# Fitting a nanobody to an acidic helix and an exposed strand

A surface that sets carboxylates beside hydrophobic side chains and exposed backbone poses a mixed chemical problem. A binder must cover the nonpolar groups while compensating the polar ones for the water they lose. Such a site on a DUF3906 domain-containing protein from Bacillaceae was the target of a 120-residue nanobody. Every statement about structure or binding here rests on computation, not experiment.

Target sequence: MNLYRFEVELEDTSVEVIVAASADEVAFDTAEKEVEKNYLKLPIISSITLLEKKPIKKAVGFVIE

Starting nanobody: ELQLVESGGGLVQAGGSLTVSCAASGDTFSIVRIGWSRQAPGKERELVAEIVRGTTARYADTVKGRFTISRDNAKNTLYLQMNSLKPEDTAMYYCAAFTRSGYGIRTRHWGQGTQVTVSG

Here is the predicted structure of the unmutated complex.
Amino acid sequence: MNLYRFEVELEDTSVEVIVAASADEVAFDTAEKEVEKNYLKLPIISSITLLEKKPIKKAVGFVIE
Amino acid sequence: ELQLVESGGGLVQAGGSLTVSCAASGDTFSIVRIGWSRQAPGKERELVAEIVRGTTARYADTVKGRFTISRDNAKNTLYLQMNSLKPEDTAMYYCAAFTRSGYGIRTRHWGQGTQVTVSG
């Protein structure tokens, strides 16, 4: 189980998404779903980039700048 | 390298039907999602329909019930059947594939587009 931080680029803006998942492919798919939940229509995602990944063994987190 | 080439656009009357095609070649195994987007003059590009891995199709609300996306994996070709066309469907239609394009990266690749014009 890992904690993932992604940058998701849309056509007009970027958002960061934090995901807990067991595998990289699941984490990418989850990041896409979370972005889509925040929109009334399906957004156009231009890219998804993995910025950080940490194993979840105890309390973990990221600094967001 | 992945290449996407659209075809089948044209002029059609309102209420009519049209099929556009997208031929995919090159690194087609990297594709995670493939679909259609469109851009009308003076408007932002919008997602129209998309096939996720396997056979799950998704549609924009504005085209549900009128458009059908399908894929012929043997020919690496994606289709969009557009029925009950309206003037507001007039746009450049782009094939787009979302791919694994490097370690920790997924990116969207675009074709050059095919014009669909709905008169009336």

Numbering is sequential along each chain, with no antibody scheme. The target's helix presented Glu25, Phe28, Asp29, Glu32 and Glu36, while a loop bearing Leu42, Ile44 and Ile45 led into a strand from Ser46 to Leu50. All substitutions were in the nanobody, and each variant was compared with the parent sequence, the best design at that point.

## CDR3 along the target strand

The first variant changed glycine 104 to phenylalanine in CDR3, and was predicted to bind more loosely than the parent sequence. The backbone hydrogen bond to target Leu50 survived, and the ring added contact with that leucine. These contacts did not explain the loss, though the loop may have needed glycine's conformational freedom.

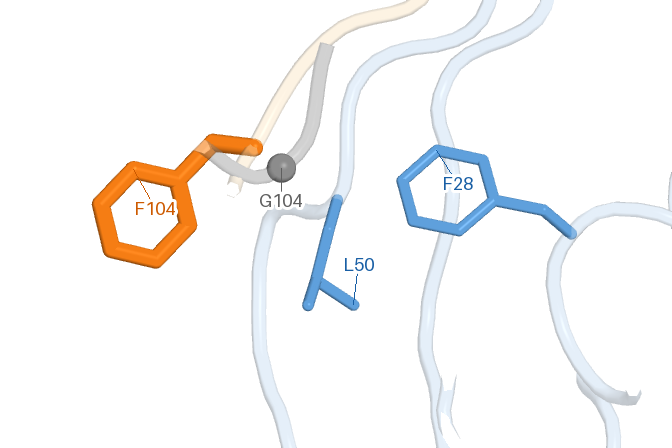
Glycine 104 to phenylalanine, with the old residue in gray, the new in orange, and target Phe28 and Leu50 in blue. Throughout, dashed lines are the polar contacts of just the one model drawn; some don't hold up in repeat predictions, and the text doesn't count them.

For arginine 100 to glycine with arginine 106 to threonine, both in CDR3, predicted binding was far lower. Arg100 had formed a salt bridge with target Glu25. Arg106 had paired with target Glu25 and Asp29, lain against Phe28 and bonded backbone to backbone with Ile48. The variant could not be placed reliably, perhaps because it offered the acidic helix too little positive charge.

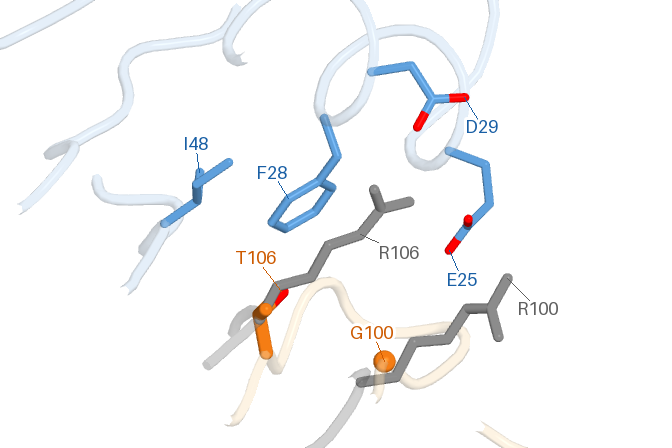
Arginine 100 to glycine and arginine 106 to threonine, overlaid on the parent's pose near target Glu25, Phe28, Asp29 and Ile48.

Alanine 57 to proline in CDR2 and threonine 107 to leucine in CDR3, applied together, yielded a tighter predicted binder. Position 57 had no stable target contact before or after, and position 107 still only grazed target Ser46 and Ser47. Elsewhere, binder Tyr103 settled against target Leu50, while binder Glu50 approached the like-charged target Glu36. The loops may have been subtly reshaped, but neither substitution could be credited alone. Both were carried forward.

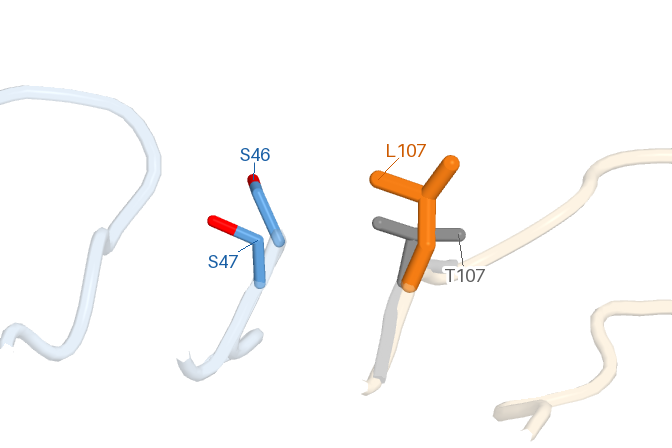
Threonine 107 to leucine beside target Ser46 and Ser47.

## Between the helix and the strand

Introduced into this new parent sequence, phenylalanine 98 to tyrosine and arginine 100 to glycine greatly loosened modelled binding. Phe98, in CDR3, had rested against target Glu32, Ile45, Ser47 and Ile48, and Arg100 had paired with target Glu25. No dependable complex emerged. Burying a hydroxyl, losing a charge or both could have been responsible.

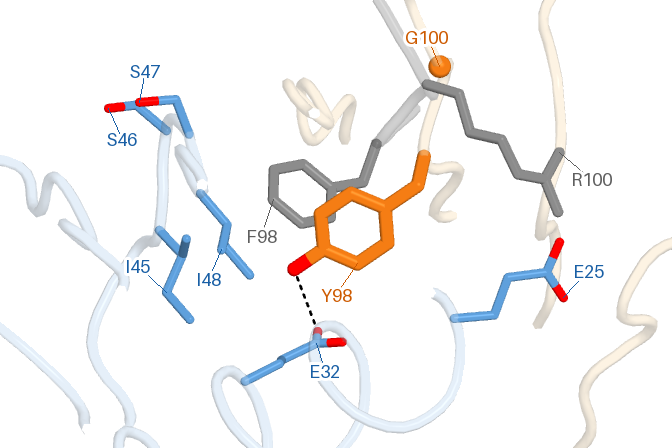
Phenylalanine 98 to tyrosine and arginine 100 to glycine, with target Glu25, Glu32 and Ile45 through Ile48.

The next variant changed phenylalanine 98 to methionine, and was predicted to bind more tightly. Of the ring's contacts, methionine kept only the one with target Ile45, so broader contact was not the explanation. A slender, flexible, nonpolar side chain may have fitted this space with less strain. Met98 joined the parent sequence.

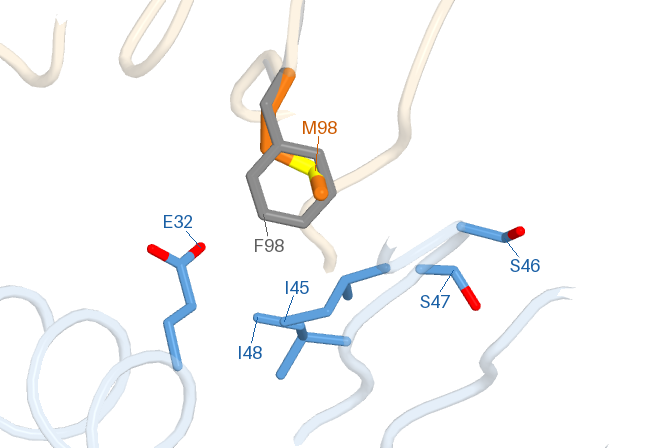
Phenylalanine 98 to methionine, with target Glu32 and Ile45 through Ile48.

## Facing the acidic helix

For arginine 100 to histidine with arginine 106 to alanine, computed binding was far lower. In this parent, Arg100 only brushed target Glu25, whereas Arg106 formed salt bridges with target Glu25, Asp29 and Glu32. The variant had no trustworthy placement. Alanine cannot make such ion pairs, which suggested position 106 as the larger cost.

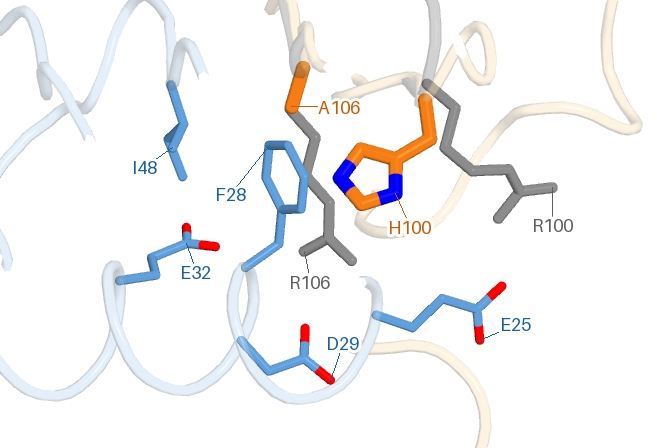
Arginine 100 to histidine and arginine 106 to alanine, with target Glu25, Phe28, Asp29 and Glu32.

Arginine 100 to isoleucine with arginine 106 to lysine yielded a much looser predicted binder, again without a reliable bound structure. Lysine preserved the charge at 106, but its compact ammonium group probably could not span the target's carboxylates as arginine's broad guanidinium had. The loss of charge at 100 may also have contributed.

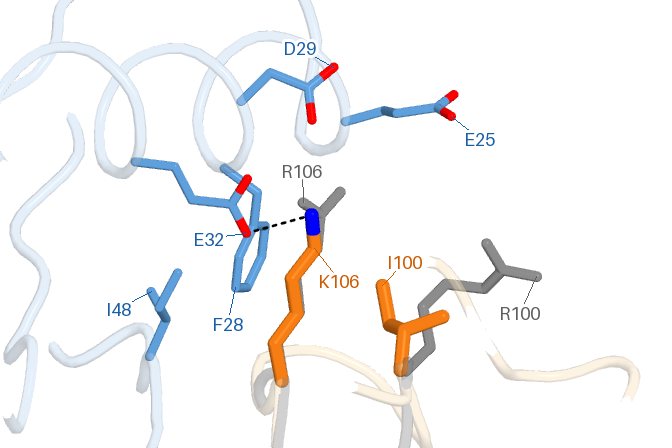
Arginine 100 to isoleucine and arginine 106 to lysine, with target Glu25, Phe28, Asp29 and Glu32.

Built into the parent sequence, arginine 53 to tyrosine in CDR2 and arginine 106 to lysine sharply weakened predicted binding. Position 53 lost its salt bridge to target Glu25 and found no lasting replacement. Lys106 still reached target Glu25, Phe28 and the Ile48 backbone, but no longer paired with Asp29 or Glu32. This supported the inference that the shape of the cation mattered as well as its charge.

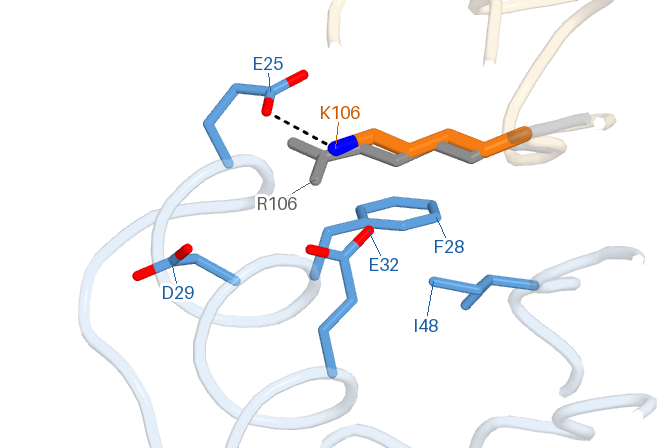
Arginine 106 to lysine, with target Glu25, Phe28, Asp29, Glu32 and Ile48.

Another variant combined methionine 98 to histidine with arginine 106 to asparagine, and was expected to bind far more loosely. A polar ring replaced the side chain that had met target Ile45, and a short neutral amide replaced the cation facing the helix. Either could have hurt, and the complex was too uncertain to show new contacts.

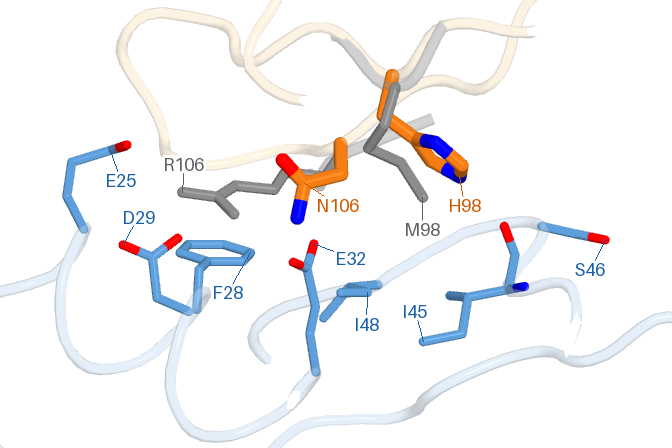
Methionine 98 to histidine and arginine 106 to asparagine, overlaid on the parent's pose near target Glu25, Asp29, Glu32 and Ile45.

## The strand edge and its neighbors

For arginine 106 to lysine with arginine 108 to glutamine, modelled binding was much lower. Arg108, in CDR3, had donated a hydrogen bond to the backbone of target Ile45, and had met target Ser46 through both packing and backbone pairing. No convincing arrangement remained. The shorter, neutral glutamine may have weakened this attachment while lysine weakened the one to the helix.

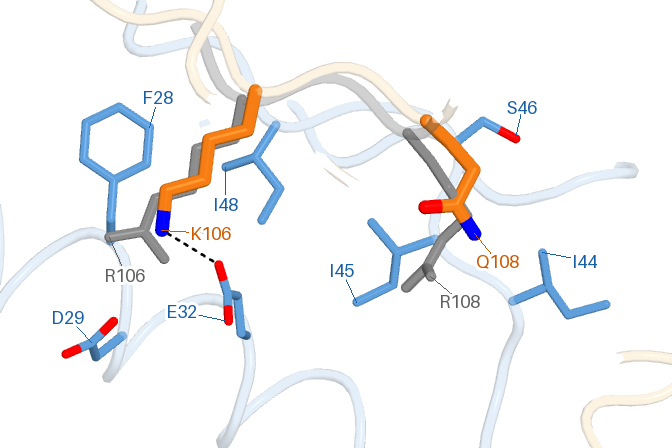
Arginine 106 to lysine and arginine 108 to glutamine, with target Asp29, Glu32, Ile45 and Ser46.

Arginine 53 to valine with glycine 104 to alanine gave a looser predicted binder. Valine gave up the salt bridge to target Glu25, although binder Arg100 now leaned against that glutamate. Ala104 kept the backbone bond to target Leu50. The lost ion pair was a plausible cause, as was restriction of the loop at 104.

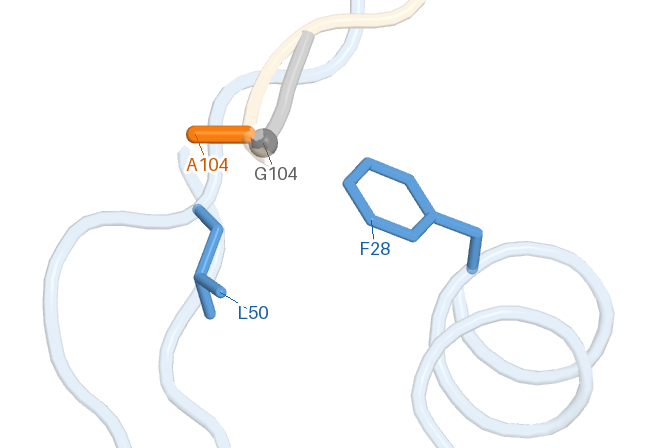
Glycine 104 to alanine beside target Phe28 and Leu50.

Introduced alone, arginine 108 to glycine greatly loosened computed binding. Backbone pairing with target Ser46 persisted, but the packing against that serine and the hydrogen bond to target Ile45 disappeared. Binder Met98 also shifted from target Ile45 to Ile48. This variant isolated the value of Arg108: its side chain apparently secured the start of the strand, and glycine's flexibility may have added to the cost.

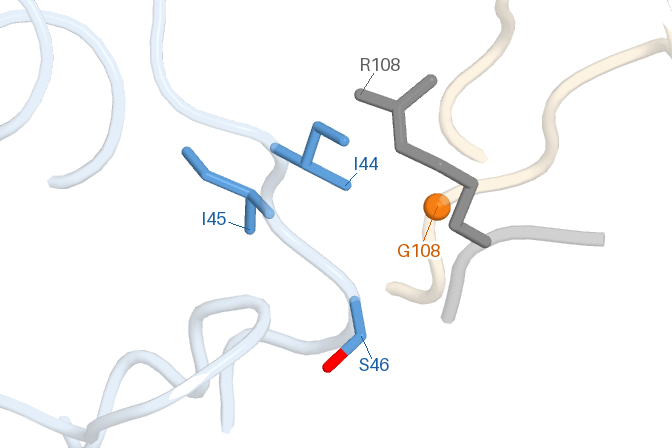
Arginine 108 to glycine beside target Ile44, Ile45 and Ser46.

The variant carrying glycine 104 to glutamate and arginine 106 to serine was predicted to be a far looser binder. Backbone bonds to target Leu50 and Ile48 remained, and Ser106 still touched target Phe28, now joined by binder Arg100. The salt bridges from position 106 were gone, however. Removing a cation and adding an anion probably both worked against this acidic surface.

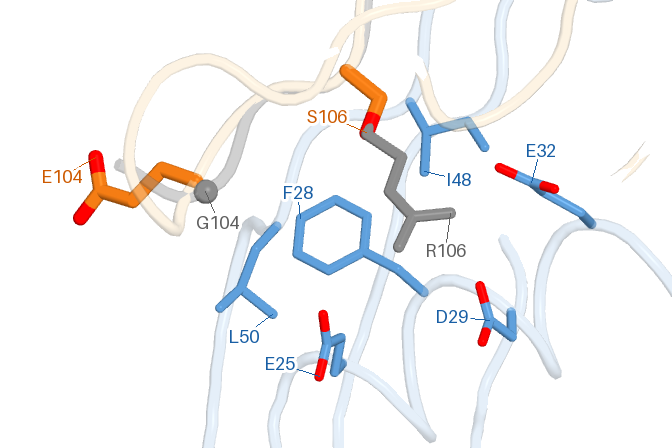
Glycine 104 to glutamate and arginine 106 to serine, with target Glu25, Phe28, Asp29, Glu32, Ile48 and Leu50.

For glycine 102 to proline with arginine 106 to lysine, predicted binding was far lower, and the binding mode was unresolved. Gly102 had made no persistent target contact, but proline could have distorted CDR3, compounding the loss of arginine's reach across the helix.

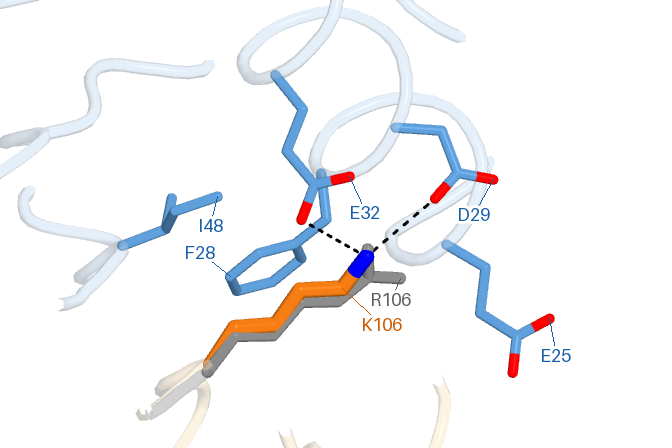
Arginine 106 to lysine near target Glu25, Phe28, Asp29, Glu32 and Ile48.

## The CDR loops around the helix

Arginine 33 to tyrosine in CDR1, applied with arginine 108 to glutamine, yielded a much looser modelled binder. Arg33 had lain along target Glu32 and formed salt bridges with it and Glu36, which a neutral phenol cannot do. The variant's placement was uncertain, and the simultaneous loss of Arg108 left the share due to position 33 unknown.

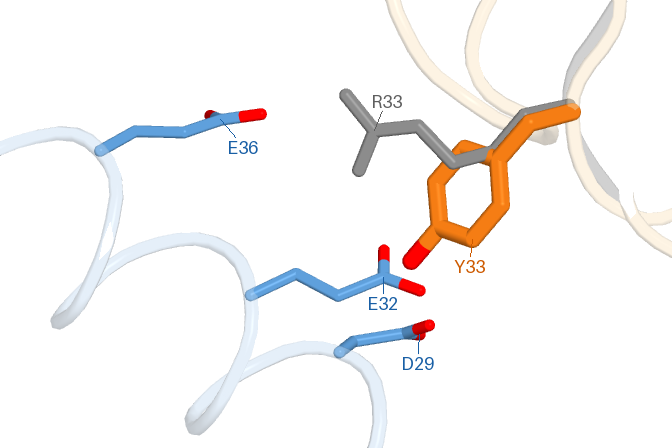
Arginine 33 to tyrosine, overlaid on the parent's pose near target Asp29, Glu32 and Glu36.

Engineered into CDR2, glycine 54 to glutamate and arginine 58 to lysine tightened predicted binding. Position 54 had no steady partner on the target in either form. Lys58, like the arginine before it, paired with target Glu36 and rested against Leu42. Lysine could thus serve here, although these unchanged contacts did not explain the gain. Both substitutions entered the parent sequence.

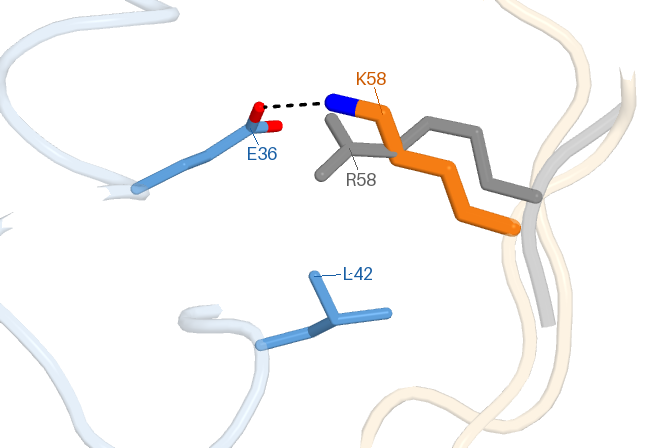
Arginine 58 to lysine beside target Glu36 and Leu42.

The next variant combined valine 32 to arginine in CDR1 with tyrosine 59 to threonine in CDR2, and was predicted to bind more loosely. Arg32 turned a glancing contact with target Glu25 into a salt bridge, but binder Arg53 lost its own bridge to that residue. Position 59 still skimmed target Leu42, and binder Met98 gained contact with target Ile48. The added arginine may merely have competed for an occupied carboxylate, though a cost from losing the tyrosine could not be excluded.

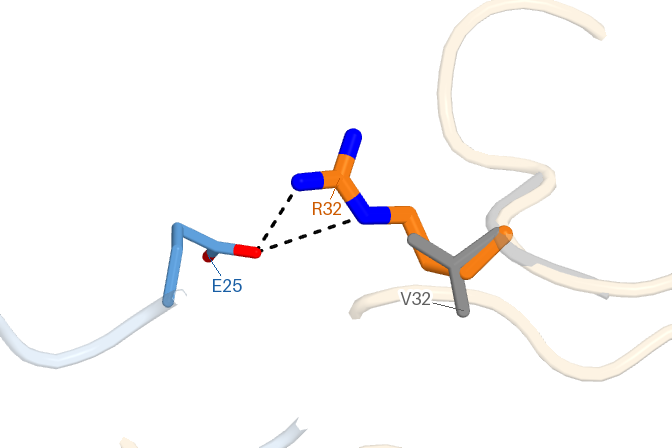
Valine 32 to arginine beside target Glu25.

For isoleucine 105 to threonine with arginine 106 to tyrosine, both in CDR3, computed binding was far lower. Position 105 stayed in marginal contact with target Phe28, Ile48 and Thr49. Tyr106 retained the contact with target Phe28 and the backbone bond to Ile48 but made no salt bridges, and binder Lys58 lost contact with target Leu42. Aromatic packing apparently could not replace charge pairing.

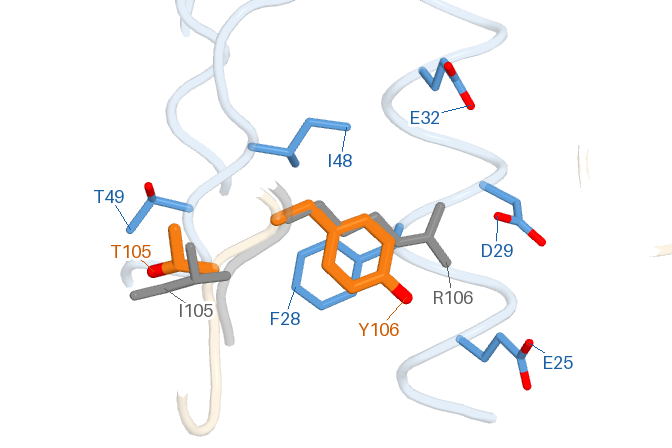
Isoleucine 105 to threonine and arginine 106 to tyrosine, with target Glu25, Phe28, Asp29, Glu32, Ile48 and Thr49.

## The whole interface

The best design carried glycine 54 to glutamate, alanine 57 to proline, arginine 58 to lysine, phenylalanine 98 to methionine and threonine 107 to leucine. It was predicted to bind far better than the starting nanobody, with a confidently modelled interface.

Final nanobody: ELQLVESGGGLVQAGGSLTVSCAASGDTFSIVRIGWSRQAPGKERELVAEIVRETTPKYADTVKGRFTISRDNAKNTLYLQMNSLKPEDTAMYYCAAMTRSGYGIRLRHWGQGTQVTVSG

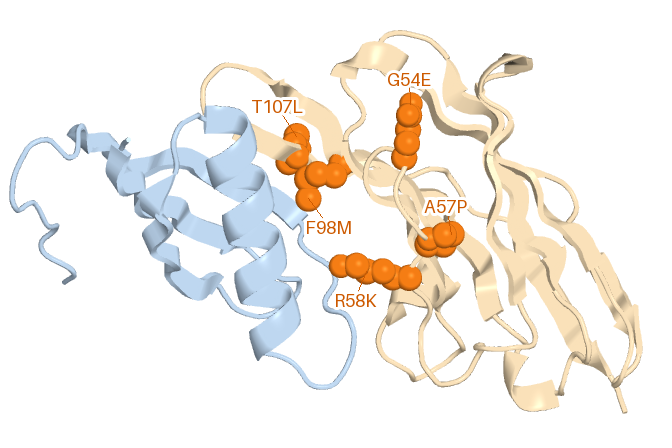
The final complex, with the target in pale blue, the binder in pale orange and side chains that differ from the start as orange spheres.

The predictions favored a binder that met the target's acidic helix with well-placed cations. Binder Arg106 appeared central, spanning target Glu25, Asp29 and Glu32. It was never replaced alone, but every variant lacking it fared far worse, even with lysine. Binder Arg33, Arg53, Lys58 and Arg100 completed this charged face.

Along the target strand, the predictions favored backbone pairing through binder positions 104, 106 and 108, with glycine at 104 and arginine at 108. Methionine was preferred to phenylalanine at 98, against target Ile45. In the final model, binder Tyr103 and Leu107 covered target Leu50 and Ser47, respectively, while framework Arg45 and Trp110 met target Ile44 and framework Leu47 met target Leu42. Binder Pro57 with Leu107, and Glu54 with Lys58, were supported only as pairs.

The predictions argued against stripping cations from the helix contact, shortening binder Arg108 or adding a side chain at 104. They also cautioned against valuing a new contact in isolation, since variants that gained packing or a new salt bridge could still lose predicted affinity.